The target was a protein from Planctomycetota containing an S-adenosyl-L-methionine hydroxide adenosyltransferase C-terminal domain, and the binder was a 120-residue nanobody. Residues are numbered sequentially along each chain, not by an antibody scheme.

Target sequence: MAHRIEGKVVSISDEGNLVTDIPNEQLMNAPAGEAVTVRCDEHVTHGIFGPDHSEPDFTLIALRGAAGTLELCIVGDSAKIMLGVRVGEKVTVDW

Starting nanobody: QVQLVESGGGMVQPGGSLRLSCAASGFTFSDGKMSWVRRAPGKGPEWVSDISSDGSRTYYADSVKGRFTISRDNAKNTLYLQMNSLKPEDTALYYCVKLYPSGYRSFVSWGQGTQVTVSS

The site on the target combined an acidic loop (D41, E42), strands carrying H43 to H46 and F58 to I61, and a hydrophobic helical patch (I81, M82, L83), with E34, E55 and R86 in adjoining loops. The starting nanobody met the acidic loop with CDR1 and CDR2, paired its CDR3 backbone with target F58 and L60, and covered target I81 with framework side chains. All structures and effects on binding came from computation, not experiment. Each mutant was built on and compared with the reference, the best design at that point.

## Mutant 1: S35L, L99K

With S35L in CDR1 and L99K in CDR3, the binder was predicted to bind much less tightly than the starting design. Binder S35 had made no steady contact, while L99 had rested against target H43, L60 and L83. The mutant could not be placed reliably on the target. A charge in that largely hydrophobic spot was a plausible cause, although the two mutations were not separated.

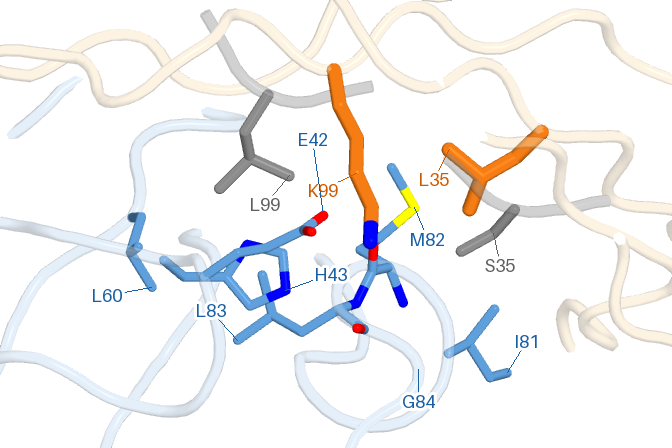
S35L and L99K near target H43, L60 and L83, with old side chains in gray, new ones in orange and target residues in blue. Dashes in these pictures mark polar contacts in a single prediction; the description keeps to bonds found in a majority of the models.

## Mutant 2: D50Y

Our model suggested that D50Y in CDR2 hindered recognition of the target. The aspartate had formed a salt bridge with target R86, whereas the tyrosine lay against G84. The binder shifted, and its K33 lost contacts with target E42, H43 and L83. New packing by binder P45 and P101 apparently did not make up for these losses.

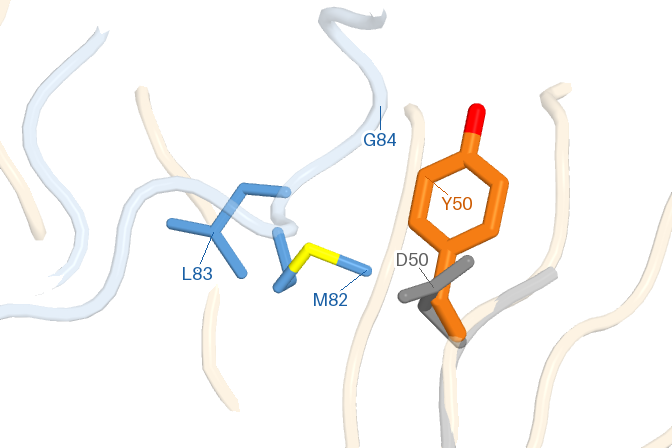
D50Y near target M82, L83 and G84, with the old binder laid onto the new pose.

## Mutant 3: S53D, R57N

S53D and R57N in CDR2 were predicted to make the nanobody a far looser binder than the reference. Binder S53 had hydrogen-bonded to target E42 through both backbone and side chain, and R57 had formed salt bridges with D41 and E42. Neither replacement held a steady contact. Adding a negative charge and removing a positive one probably made CDR2 a poor partner for the acidic loop.

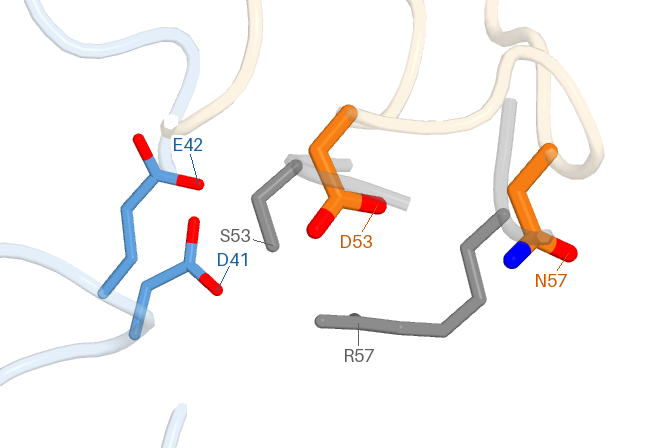
S53D and R57N beside target D41 and E42.

## Mutant 4: K33D

Carrying K33D in CDR1, the binder was expected to bind far worse than the reference. The lysine had formed a salt bridge with target D41, packed against H43 and hydrogen-bonded to the backbone of L83 and G84, while its own backbone bonded to E42. With aspartate, no dependable pose emerged. Although the lysine had sat near the like charge of target R86, reversing its charge presumably cost more at the acidic loop than it could gain there.

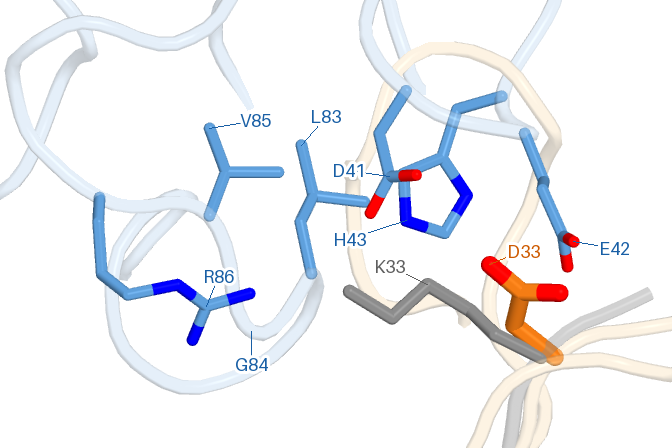
K33D laid onto the earlier design's pose, among target D41, E42, H43, L83, G84 and R86.

## Mutant 5: R105K, S106E

With R105K and S106E in CDR3, the binder appeared in the model to bind less tightly. Binder K105 kept the arginine's salt bridge to target E55 and its contact with T59, but lost P56. Binder E106 kept the serine's backbone bond to target L60 and added packing and hydrogen bonds at H43 and V44. The contacts, richer on the whole, did not explain the decline.

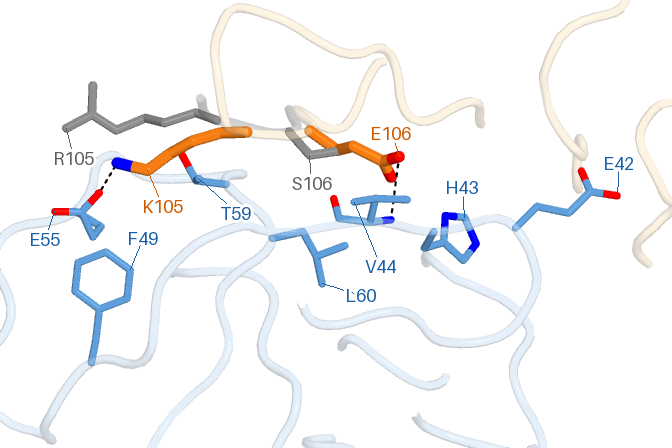
R105K and S106E with target H43, V44, E55, T59 and L60.

## Mutant 6: K33L, F107R

Our model suggested that K33L in CDR1 together with F107R in CDR3 impaired recognition. Binder L33 lay against target E42 and H43 but lacked the lysine's salt bridge to D41 and its bonds to L83 and G84. Binder R107 exchanged packing on target T59 for hydrogen bonds to T59 and the D57 backbone. Losing the lysine was a likely cost, though its share could not be isolated.

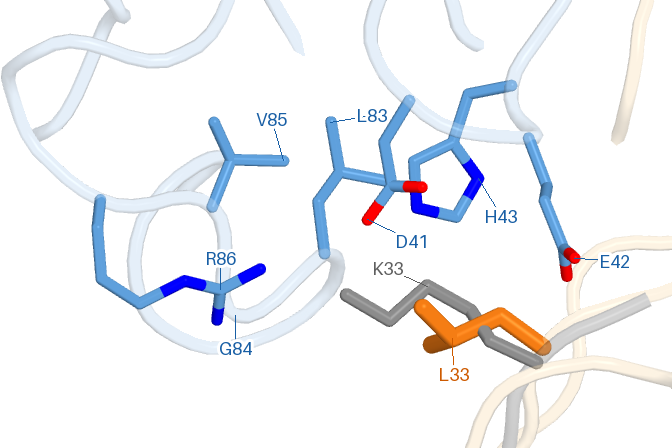
K33L among target D41, E42, H43, L83 and G84.

## Mutant 7: S35I, S52H

S35I in CDR1 and S52H in CDR2 made the nanobody a tighter binder in the prediction. Where binder S35 had lacked a steady partner, I35 reached target L83. Binder S52 had only grazed target E42, but H52 packed against D41 and E42 and hydrogen-bonded to D41. Elsewhere, binder S106 gained a bond to the target V44 backbone, and R57 lost its salt bridges, which suggested that they were dispensable here. Either mutation or both could have supplied the gain, and both were carried forward in the new reference.

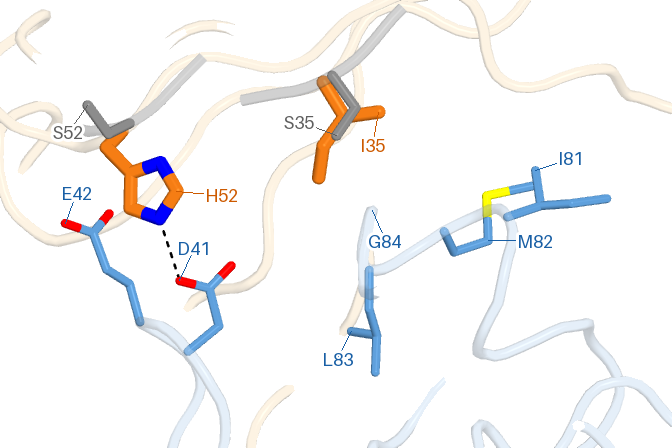
S35I and S52H with target D41, E42 and L83.

## Mutant 8: I35S, F107Y

Carrying the reversion I35S and the CDR3 mutation F107Y, the binder was computed to bind worse than the new reference. Serine gave up the contact with target L83, while tyrosine sat against target T59 as phenylalanine had. This pointed to the value of binder I35, although a penalty from the added tyrosine hydroxyl could not be excluded.

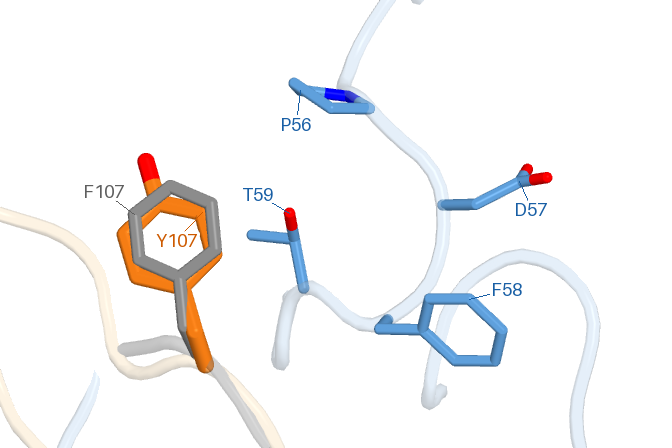
F107Y beside target P56, D57, F58 and T59.

## Mutant 9: K33F, L99N

With K33F and L99N, the binder was predicted to hold the target much less tightly. Binder F33 packed along target D41, E42 and H43 without the lysine's salt bridge or side-chain hydrogen bonds. Binder N99 hydrogen-bonded to target H43 but lost the leucine's packing on L60 and L83. A polar position had become hydrophobic and a hydrophobic one polar, and either mismatch might have been responsible.

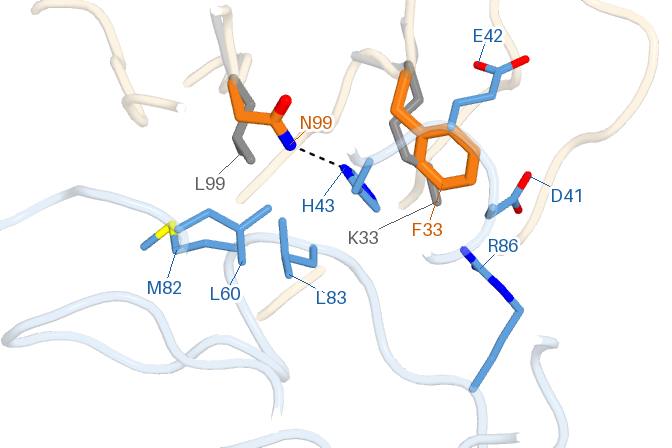
K33F and L99N with target D41, E42, H43, L60 and L83.

## Mutant 10: I35M

Our model suggested that I35M strongly hindered recognition. Methionine still touched target L83, but neighboring contacts changed: binder K33 no longer packed against target D41, and framework W47 left I81 for R86. The longer, flexible side chain may have fitted less well than compact, branched isoleucine, though the contacts only partly accounted for so large a drop.

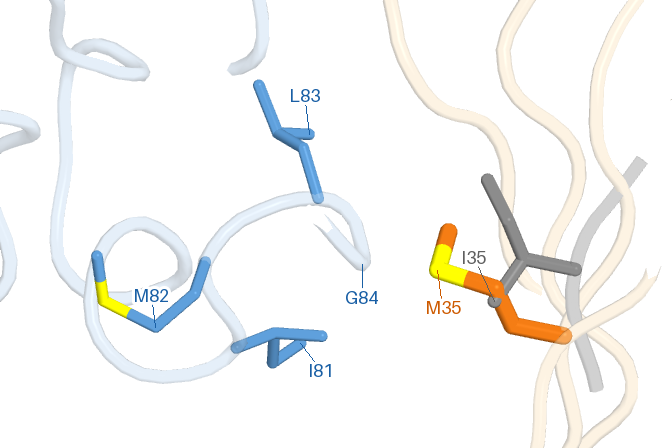
I35M beside target I81, M82, L83 and G84.

## Mutant 11: S53V

S53V was expected to make the nanobody a much looser binder than the reference. The serine's hydrogen bonds to target E42 disappeared, and valine found no lasting partner. The pose moved, and binder K33 lost contacts with target D41, E42 and H43. This single mutation suggested that the small hydroxyl side chain helped to seat the binder on the acidic loop.

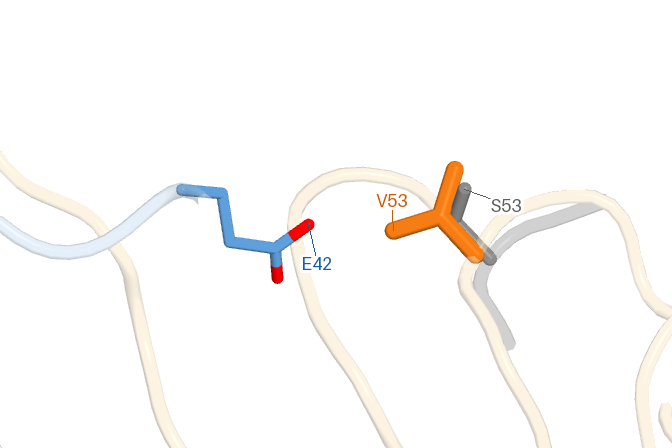
S53V near target E42, with the old binder laid onto the new pose.

## Mutant 12: Y104G, S106P

Carrying Y104G and S106P in CDR3, the binder was predicted to bind worse than the reference. Binder G104 traded the tyrosine's packing on target E34 and H46 for backbone bonds to H46. Binder P106 kept the backbone bond to target L60 and lay against V44, T45 and L60, but lost the serine's bond to V44. The missing ring or the stiffer loop could have outweighed the new contacts.

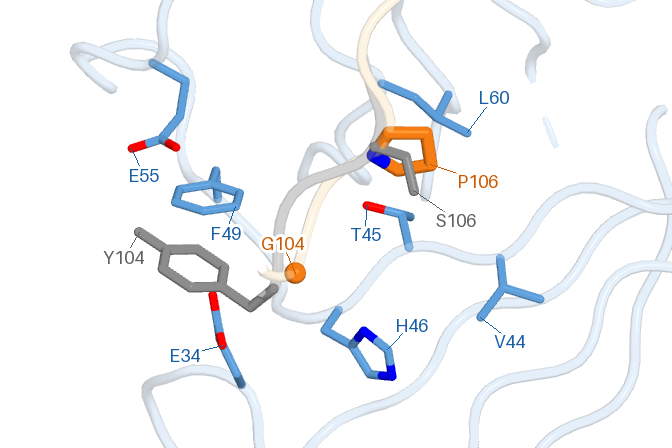
Y104G and S106P with target E34, V44, T45, H46 and L60.

## Mutant 13: H52N, S53D

With H52N and S53D, the modelled binder appeared to bind far less tightly. Binder H52 and S53 had together held target D41 and E42, and neither replacement kept a steady contact. As in mutant 3, an aspartate at position 53 was probably repelled by the acidic loop, but again it came with another mutation.

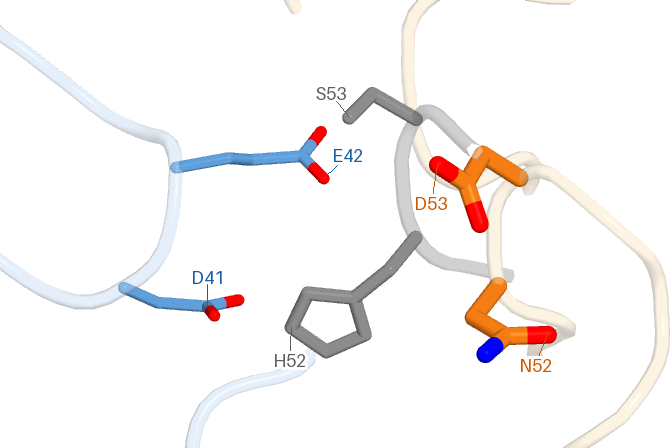
H52N and S53D beside target D41 and E42.

## Mutant 14: Y59F, V97Y

Our model suggested that Y59F in CDR2 and V97Y in CDR3 left recognition about the same, and the reference was retained. Binder position 59 still packed against target R86, and position 97 against M82. The hydroxyl at 59 seemed unnecessary and a ring at 97 seemed tolerated, unless opposing effects had cancelled.

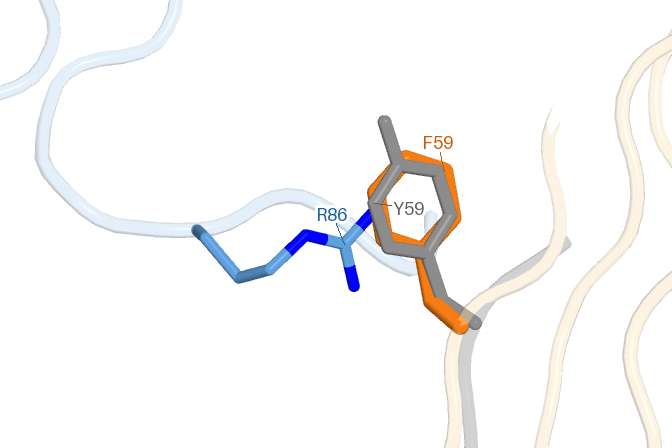
Y59F beside target R86.

## Mutant 15: V108D

V108D in CDR3 made the nanobody a far looser binder in the computation. The valine had paired its backbone with target F58 and packed against F58 and I74. Aspartate kept none of this, and the binder changed position. A carboxylate was probably too costly to strip of water against that hydrophobic surface.

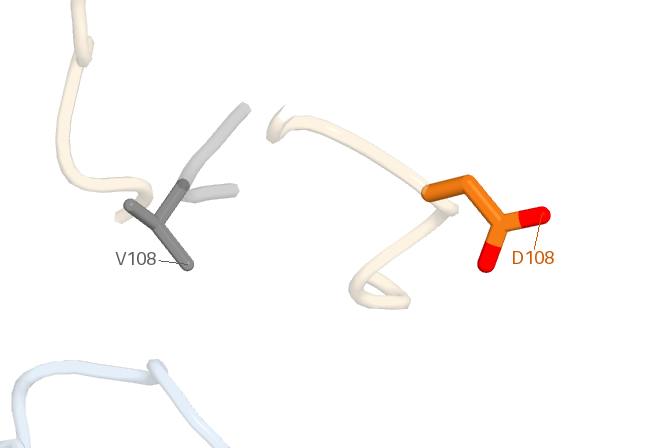
V108D, with the old binder laid onto the new pose and no target residue near enough to be drawn.

## Mutant 16: S53W, R105L

Carrying S53W and R105L, the binder was expected to bind much worse than the reference. Binder W53 lost the serine's bonds to target E42, and neighboring H52 lost its bond to D41. Binder L105 only brushed target E55 and P56, where arginine had provided a salt bridge and packing. Given mutant 11, losing the serine might have been enough, so the cost of R105L remained uncertain.

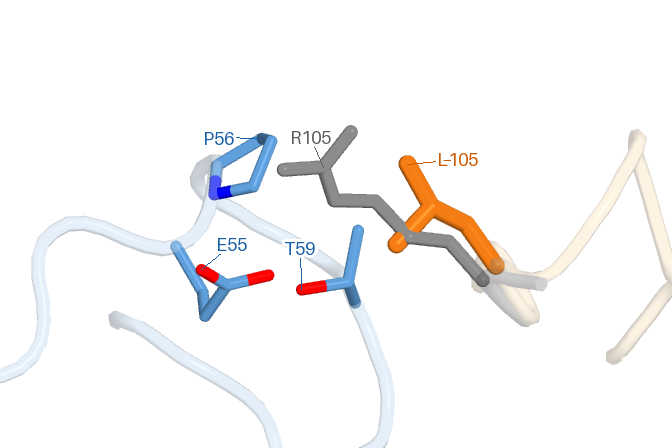
R105L near target E55, P56 and T59.

## Mutant 17: K33F

With K33F alone, the binder was predicted to bind much less tightly. The ring touched target D41, E42, H43 and G84, and the backbone bond to E42 survived, but the salt bridge and the bonds to the L83 and G84 backbone were gone. Packing apparently could not replace the lysine's charged amino group. This mutation could by itself have accounted for mutant 9, leaving the effect of L99N unresolved.

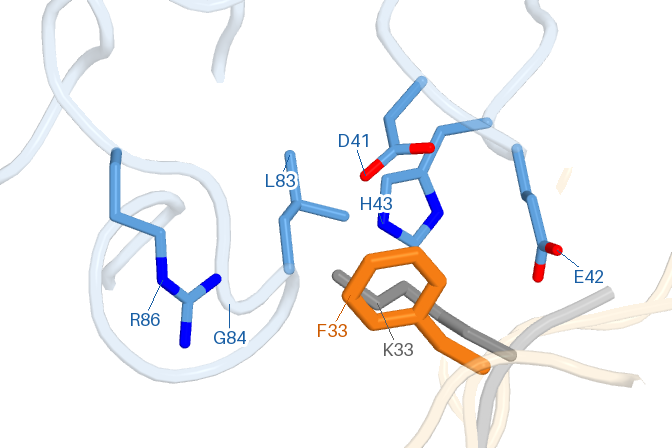
K33F among target D41, E42, H43, L83 and G84.

## Mutant 18: F107S

Our model suggested that F107S enhanced recognition of the target, and this mutant became the reference. The phenylalanine had rested on target T59, while serine only skimmed F58 and T59. The new contacts lay elsewhere in CDR3: binder Y104 paired its backbone with target H46, and R105 added a salt bridge to E34 and packing on F49. Some contacts were lost, including binder L99 with target H43. Removing the ring may have let the loop settle more favorably, although similar gains had appeared in mutant 6 without an overall improvement.

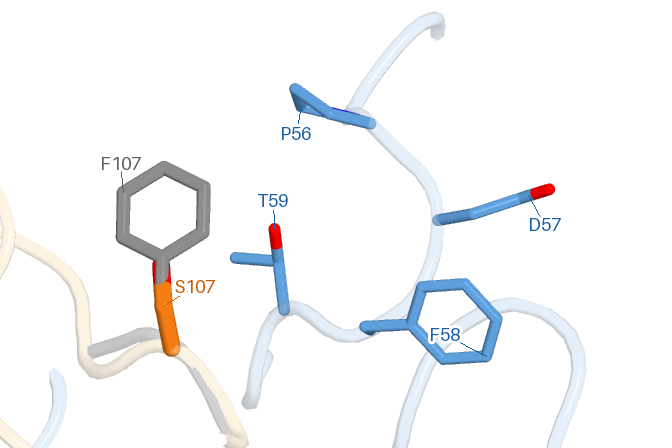
F107S beside target P56, D57, F58 and T59.

## The resulting design

The best design overall was mutant 18, which carried S35I, S52H and F107S. It was predicted to bind better than the starting nanobody, and its interface was modelled with confidence.

Final sequence: QVQLVESGGGMVQPGGSLRLSCAASGFTFSDGKMIWVRRAPGKGPEWVSDIHSDGSRTYYADSVKGRFTISRDNAKNTLYLQMNSLKPEDTALYYCVKLYPSGYRSSVSWGQGTQVTVSS

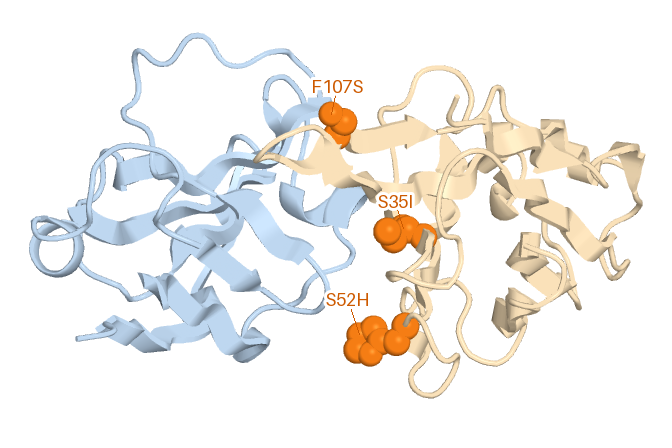
The whole final complex, with the target in pale blue, the binder in pale orange and the side chains of S35I, S52H and F107S as orange spheres.

## What the target wanted from a binder

At the target's acidic D41 and E42, the predictions favored a positive charge and hydrogen-bond donors: binder K33 and S53, each supported by single mutations, and H52, which arrived together with I35. At target L83 they favored a compact, branched hydrophobic residue at binder position 35, and probably leucine at 99, although that position was never changed alone. Binder D50 suited target R86, while framework V37, P45 and W47 covered target I81 and went untested.

Along the target's strands, the favored CDR3 kept its backbone pairing, with hydrophobic V108 against target F58 and I74 and a small serine at 107. Paired mutations gave weaker support for keeping binder Y104, R105 and S106, and suggested some freedom at 59 and 97.

The predictions argued against acidic or hydrophobic replacements for binder K33, giving up serine at 53, methionine at 35, tyrosine at 50, and charge facing hydrophobic surface at 108 or probably 99. Added contacts alone were a poor guide, and the favored designs kept each side chain matched in charge and size to the patch it faced.